Client: The target is a tautomerase cis-CaaD-like domain-containing protein from Mycobacteriales.

Target sequence: MPFYQCLVPAGSLSVDTRAALAEAITDVHSTVTGAPRGFVNVLFVEYDPAAYFTAGKPNACSVINGNIRAGRDRETRARLLTELSRSWLSITGQDARSLLIGLNDVDPTSIMEAGLIMPAPGEEAEWLERNRHVLGELLCSQ

Starting nanobody sequence: DVQLQASGGGSVQAGGSLRLSCVASQNLDELVNMGWYRQVPGSQRERVALILGGDIFLAGSVEGRFTISRDNAKNSIYLQMNNLKPEDSAVYYCRAIDKKLYWGQGTQVTVSS

This is the structural model for those sequences.
């Protein structure tokens, strides 16, 4: 965790561009929040361009649905939104009106990753140390 | 396509300094997430320094010792490495993102104790 779902019109992004966006999202999240890169998940989901509507009219857009651990302050969330948008628009060349980003706060104790329930806010360092062997293997696992 | 040319590696004694350079084939303002990564054989590349949205981020292991900078007139980013330690020995790569991910060729840094 975090988990970023990038809903994009089918055919709008090449494989290389998706890889670049995944790296950019990972850079943004890890640098802004301090989270280890190995916990940043990015999924691209292609959708039929005819299936997206704005104001009741067809309007295919890119959507970043970011699920992040709760406990980030307003400034951190604003910084994530700003840097995600900047990176996405620069890489894709899309217009800002064609990008929607939402961040959802998720209670860390409602998250399981690698068979481990995530720690409450402020318990991260001790939790990482207790689970180092499992998490080290996960981060090295390809 | 973006071309990145990394240089400035070499061998130094512990406590020494090196300055790495990376020249981009296009204006740096057209690139995002420019930075330096390093890799020891058998390990994953690790982030050393990153320029993100005008801000600078350094890995904790190099904070206070390394500095990243840019020179738009020369289309270059630099990594100033001071107080080098043997654990800093690695191949160093510059990286930037445009429409896709671009890596420079590595430059070897070797720090002897």
């Amino acid at each position: 965790m975090p988990f970023y779902q990038c809903l994009v019109p089918a055919g709008s992004l090449s494989v290389d561009t998706r890889a670049a966006l995944a790296e950019a999202i990972t850079d943004v999240h890890s640098t802004v929040t301090g989270a280890p890169r190995g916990f940043v998940n990015v999924l691209f989901v292609e959708y039929d361009p005819a299936a997206y509507f704005t104001a009741g009219k067809p309007n295919a857009c890119s959507v970043i649905n970011g699920n992040i651990r709760a406990g980030r302050d307003r400034e951190t969330r604003a910084r994530l939104l700003t840097e995600l948008s900047r990176s996405w628009l620069s890489i894709t060349g899309q217009d800002a009106r064609s990008l929607l980003i939402g961040l959802n706060d998720v209670d860390p104790t409602s998250i399981m990753e690698a068979g481990l329930i995530m720690p409450a806010p402020g318990e991260e360092a001790e939790w990482l140390e207790r689970n180092r062997h499992v998490l080290g293997e996960l981060l090295c696992s390809q | 396509d973006v071309q990145l040319q990394a240089s400035g590696g070499g061998s130094v004694q512990a406590g020494g300094s090196l300055r790495l350079s990376c020249v981009a084939s296009q204006n740096l303002d057209e690139l995002v997430n420019m930075g330096w990564y390093r890799q020891v054989p058998g390990s994953q590349r690790e982030r050393v320094a990153l320029i993100l949205g005008g801000d600078i981020f350094l890995a904790g292991s190099v904070e206070g010792r390394f500095t990243i900078s840019r020179d738009n007139a020369k289309n270059s980013i630099y990594l100033q490495m001071n107080n080098l330690k043997p654990e800093d020995s690695a191949v160093y790569y510059c990286r930037a993102i445009d429409k896709k991910l671009y890596w420079g060729q590595g430059t070897q840094v070797t720090v002897s104790s």

Consultant: All the structures and outcomes here are computed predictions, and none has been measured in an experiment.

Client: In the first trial, does the nanobody's Lys99Arg/Lys100Arg variant still hold onto the target as well as before?

Consultant: Yes, it is predicted to hold about as well, so the starting design remains the baseline. In CDR3, Arg100 keeps the lysine's salt bridge to target Asp16, as suits a swap that preserves charge. Position 99 loses its backbone hydrogen bond to target Thr17 and only grazes the surface, with no evident penalty.

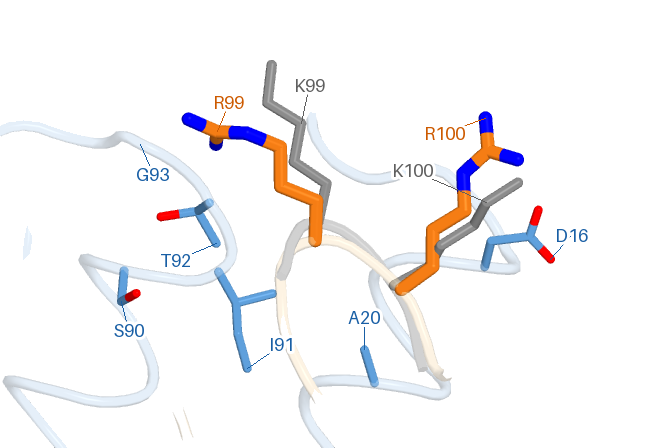
Lys99Arg/Lys100Arg is shown with old side chains in gray, new ones in orange, and target Asp16, Ala20, Ser90, Ile91, Thr92 and Gly93 in blue. Each close-up shows one of several predicted models, with close polar atoms joined by dashes; a bond that most other predictions lack is treated as absent in the text.

Client: Does the Asp55Met variant lose affinity for the target?

Consultant: No, it gains a great deal of predicted affinity and becomes the baseline. In CDR2, Asp55 forms a salt bridge with target Arg79. Methionine gives that up and lies against target Val28, Thr31, Val32, Arg79 and Glu83. A flexible, nonpolar side chain probably suits this partly hydrophobic patch better than a carboxylate, which is costly to strip of water. Elsewhere, binder Glu30 gains a backbone hydrogen bond to target Ser90, while framework Tyr37 and Arg47 lose hydrogen bonds to the target.

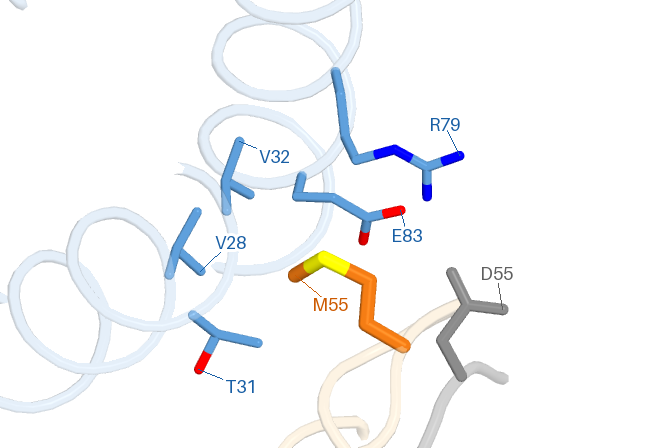
Asp55Met is shown with target Val28, Thr31, Val32, Arg79 and Glu83.

Client: What does Lys100Pro/Leu101Val do to the strength of the complex?

Consultant: It greatly weakens the modelled complex and is dropped. In the baseline's CDR3, Lys100 rests against target Asp16, and Leu101 against target Ala20 and Glu23. The variant cannot be placed reliably, so its contacts are unknown. Proline may distort the loop, and the shorter valine may fall short of the target helix, but their effects cannot be separated.

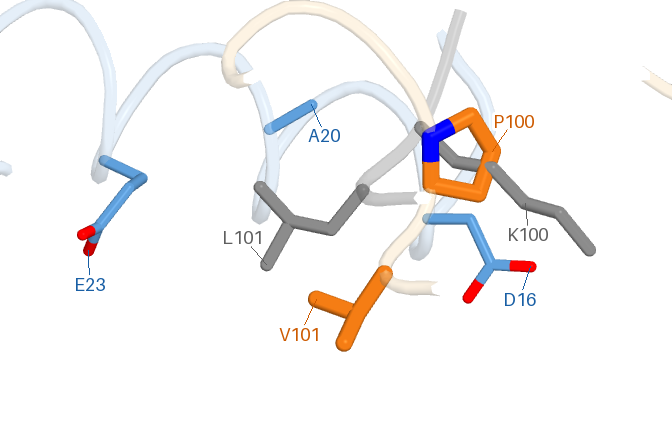
Lys100Pro/Leu101Val is laid onto the earlier design's pose, beside target Asp16, Ala20 and Glu23.

Client: Does the Gly53Asp/Ile97Leu variant hold on as well as the baseline?

Consultant: No, it is predicted to hold far less well, and neither mutation is kept. Gly53 in CDR2 only skims target Glu83 and Arg86. Aspartate forms a salt bridge with that arginine but also brings its negative charge near the glutamate. In CDR3, Leu97 meets the same target residues as isoleucine: Ala20, Glu23, Ala24 and Ile91. The backbone hydrogen bonds to target Ser90 and Thr17 disappear. Repulsion, lost glycine flexibility or a poorer fit at 97 could each contribute.

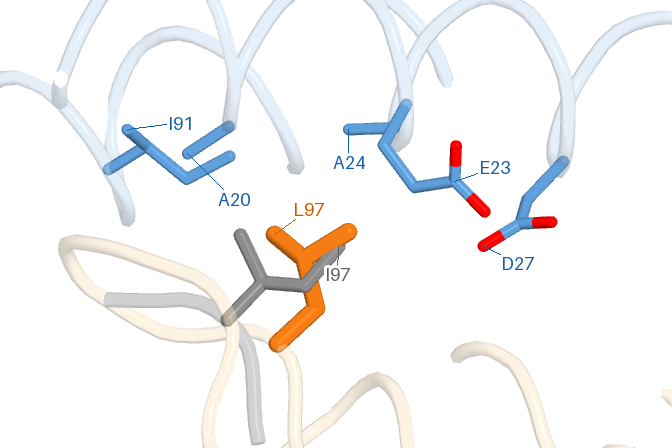
Ile97Leu is shown with target Ala20, Glu23, Ala24, Asp27 and Ile91.

Client: Does Asp98Ala/Lys99Arg cost any affinity?

Consultant: No, predicted affinity is preserved, and the baseline stays. Position 98 in CDR3 hardly reaches the target as either aspartate or alanine. Arg99 here keeps the backbone hydrogen bond to target Thr17, which suggests that neither original side chain contributes much.

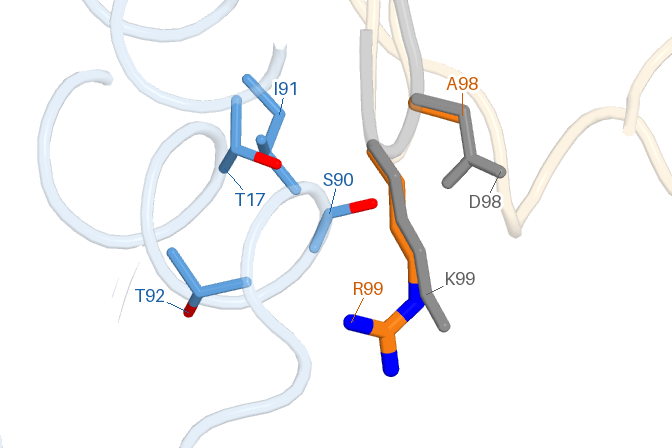
Asp98Ala/Lys99Arg is shown with target Thr17, Ser90, Ile91 and Thr92.

Client: How does Gly54Asp/Phe57Lys affect the strength of the complex?

Consultant: It strengthens the predicted complex, and both CDR2 mutations join the baseline. Where Gly54 makes little contact, aspartate forms a salt bridge with target Arg79, though it also sits near the like charge of target Glu83. Position 57 only brushes target Thr31 before and after, and lysine may suit that peripheral spot better than an aromatic ring. Either mutation could account for the gain.

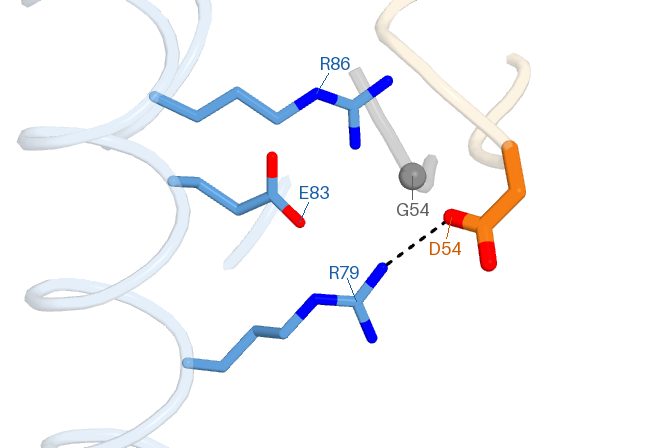
Gly54Asp is shown with target Arg79, Glu83 and Arg86.

Client: With Asp54Glu/Lys99Asp, does the nanobody still hold on as well?

Consultant: Yes, just as well in the prediction, so the baseline is unchanged. The longer Glu54 loses the salt bridge to target Arg79 and finds no lasting partner. Asp99 keeps the backbone hydrogen bond to target Thr17 despite the reversed charge. The bridge from 54 therefore looks dispensable, unless the two mutations offset each other.

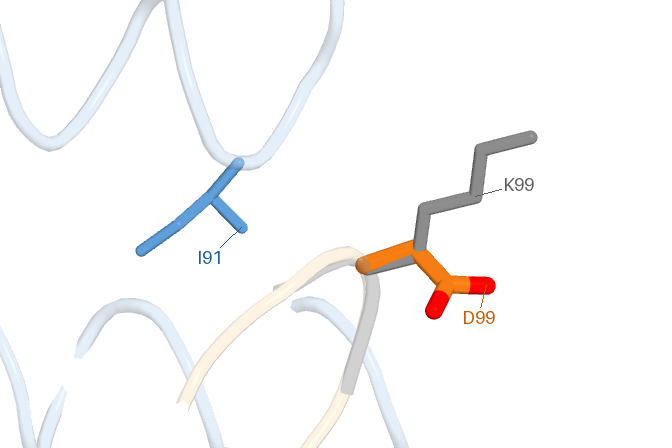
Lys99Asp is shown with target Ile91.

Client: Does the Leu52Ile/Leu101Ile variant lose affinity?

Consultant: No, it gains predicted affinity, and both mutations are carried forward. In CDR2, Leu52 touches target Val28 and Thr31, whereas isoleucine touches target Asp27 and Val28. In CDR3, Ile101 keeps leucine's contacts with target Ala20 and Glu23. Binder Val32 also picks up target Ser90, while framework Arg47 loses its salt bridge to target Asp27. Isoleucine branches closer to the backbone and may fit these helices more snugly, though the trial cannot tell us which position benefits.

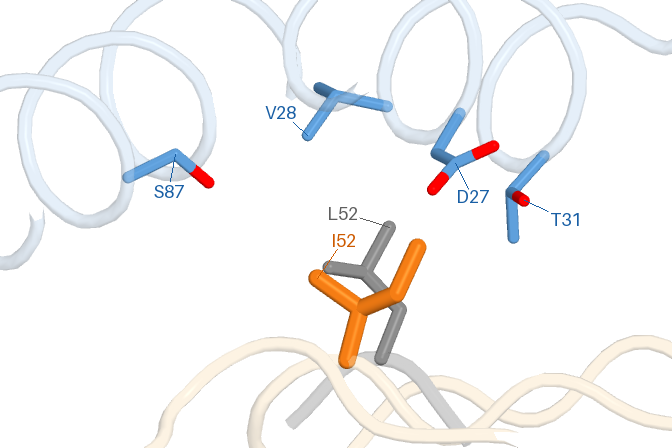
Leu52Ile is shown with target Asp27, Val28, Thr31 and Ser87.

Client: What does Leu50His/Ile97Tyr do to the strength of the complex?

Consultant: It weakens the computed complex sharply and is set aside. In CDR2, His50 keeps leucine's contact with target Asp27 and adds a hydrogen bond to target Thr31. Tyr97 hydrogen-bonds to target Asp27 but loses isoleucine's contact with target Ala20, and binder Arg95 loses its salt bridge to target Glu23. The rings may disturb a close fit that the added hydrogen bonds cannot repay.

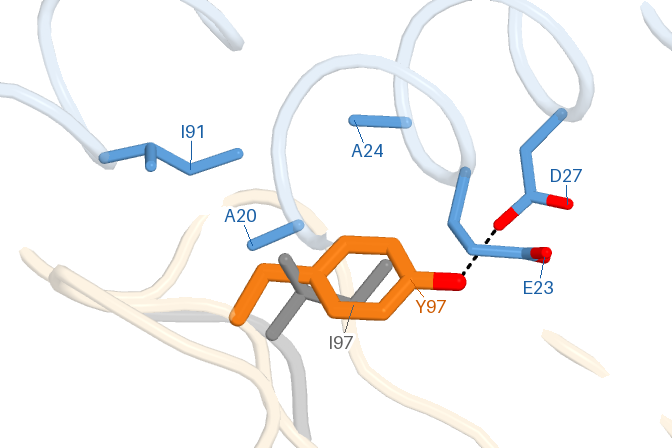
Ile97Tyr is shown with target Ala20, Glu23, Ala24, Asp27 and Ile91.

Client: Does the Lys99Thr variant keep its hold on the target?

Consultant: Yes, its predicted hold is about the same, and the baseline keeps lysine. Threonine makes the same hydrogen bond to target Thr17. Because that is a backbone contact, it probably has no need of a long, charged side chain.

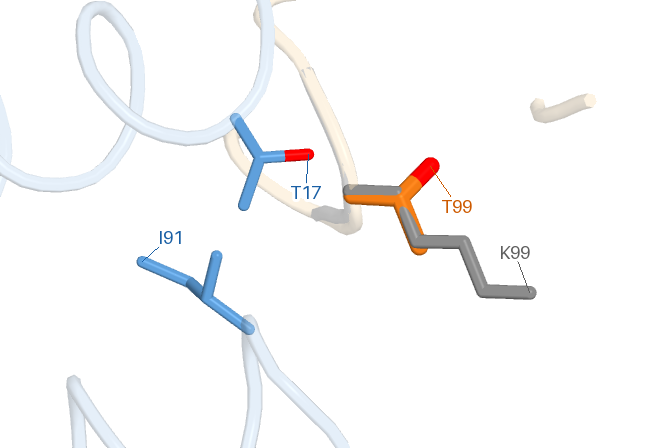
Lys99Thr is shown with target Thr17 and Ile91.

Client: Is affinity lost with Lys99Glu?

Consultant: No, computed affinity is preserved, and the baseline stands. The backbone hydrogen bond to target Thr17 again survives. This trial isolates the charge reversal, so the target appears largely indifferent to charge at binder position 99.

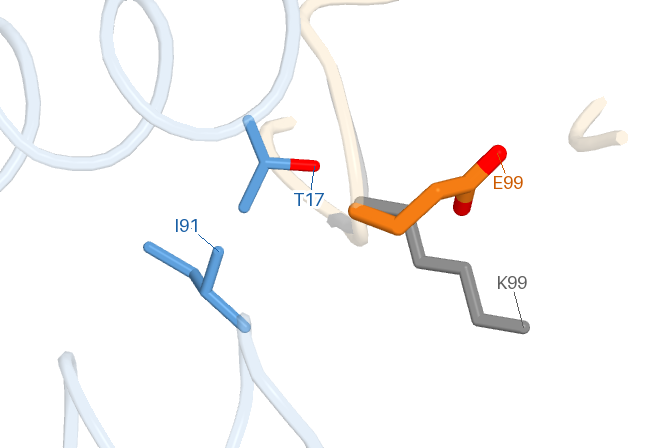
Lys99Glu is shown with target Thr17 and Ile91.

Client: What does Ile56Leu do to the strength of the complex?

Consultant: Nothing notable is predicted, so it is not adopted. Ile56 in CDR2 only grazes target Thr31, and leucine makes no consistent contact. Although it neighbors binder Met55, this position seems to have little role at the interface.

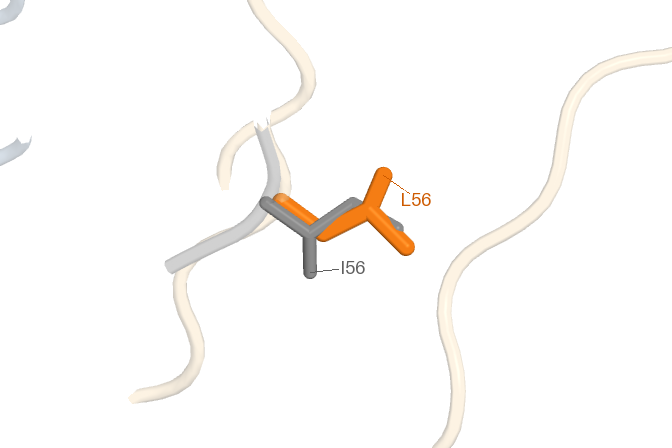
Ile56Leu is shown with no target residue close enough to be drawn.

Client: Does the Glu30Ser/Leu50Tyr variant still hold on as well as before?

Consultant: No, it is expected to hold far less well, and the baseline stays. In CDR1, Ser30 loses the backbone hydrogen bond to target Ser90, and binder Val32 trades target Arg86 and Ser90 for Ile91. Tyr50 stays against target Asp27 and, like histidine, adds a hydrogen bond to target Thr31. A ring may fit poorly at 50, but the altered CDR1 contacts could also explain the loss.

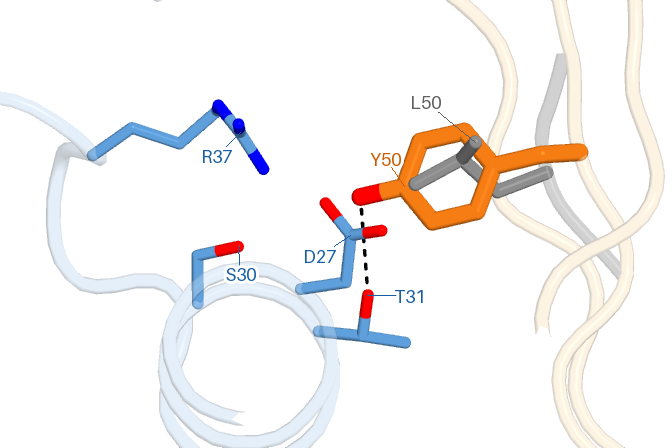
Leu50Tyr is shown with target Asp27, Ser30, Thr31 and Arg37.

Client: Does the Glu30Leu/Ile101His variant lose affinity?

Consultant: Yes, predicted affinity is lost, and neither mutation is kept. Leu30 preserves the backbone hydrogen bond to target Ser90. His101 still meets target Glu23 but loses isoleucine's contact with target Ala20. A polar ring plausibly covers that alanine's methyl group less well, although the mutation at 30 may share the blame.

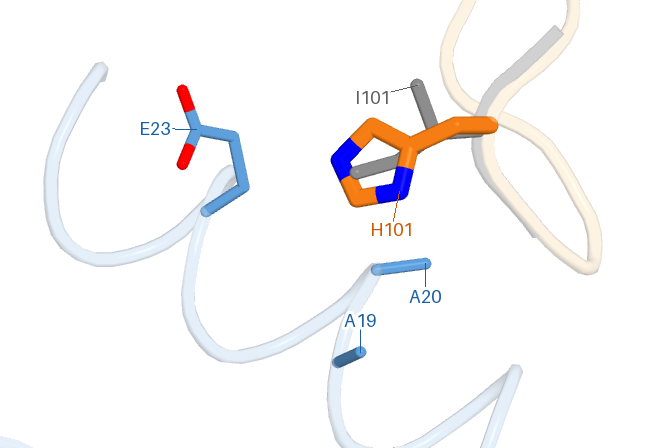
Ile101His is shown with target Ala19, Ala20 and Glu23.

Client: How does Leu50Val/Gly53Leu change the strength of the complex?

Consultant: It weakens the modelled complex, so the baseline is retained. Val50 still touches target Asp27. Leu53 settles against target Arg86, which glycine scarcely reaches, while binder Val32 loses its contact with that arginine. The added bulk may displace CDR1, or the smaller valine at 50 may fill its space less well.

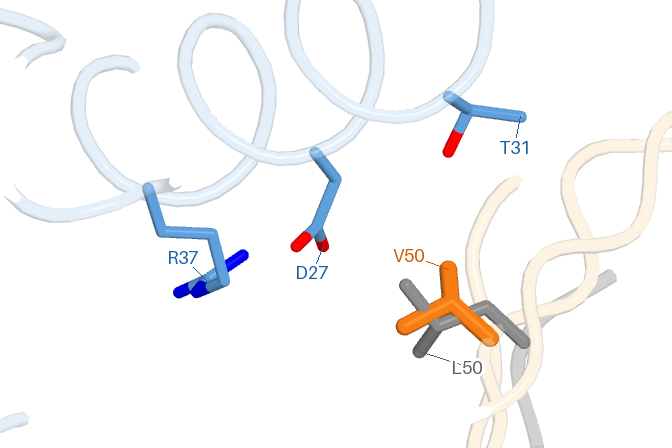
Leu50Val is shown with target Asp27, Thr31 and Arg37.

Client: Which design is best overall?

Consultant: The one carrying Leu52Ile/Gly54Asp/Asp55Met/Phe57Lys/Leu101Ile. It is predicted to bind far better than the start, and its interface is modelled with confidence.

Its sequence is: DVQLQASGGGSVQAGGSLRLSCVASQNLDELVNMGWYRQVPGSQRERVALIIGDMIKLAGSVEGRFTISRDNAKNSIYLQMNNLKPEDSAVYYCRAIDKKIYWGQGTQVTVSS

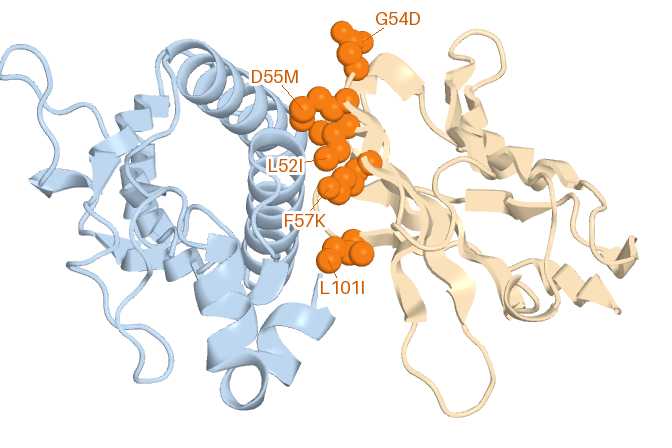
The whole final complex is shown with the target in pale blue, the binder in pale orange and the side chains that differ from the start as orange spheres.

Client: What does this target want from a binder?

Consultant: The predictions favor nonpolar, nonaromatic side chains against its helices. The clearest case is binder Met55, on the patch around target Thr31, Val32, Arg79 and Glu83. Binder Ile97 covers target Ala20, Ala24 and Ile91, and binder Ile52 and Ile101 are favored as a pair, as are Asp54 and Lys57.

The target's acidic Glu23 and Asp27 take polar partners in the model: binder Arg95 bridges both, Arg47 pairs with the glutamate, and Asn33 hydrogen-bonds to the aspartate, though no trial mutates these. Backbone hydrogen bonds link binder positions 30 and 99 to target Ser90 and Thr17, and 99 accepts positive, negative or neutral side chains.

The predictions argue for keeping binder Leu50, Gly53 and Ile97, and for avoiding rings at 50, 97 and 101, or proline at 100 with valine at 101. Each of those warnings comes from paired mutations, so no single residue is shown to be at fault. Across the trials, a close fit appears to count for more than an extra hydrogen bond or salt bridge.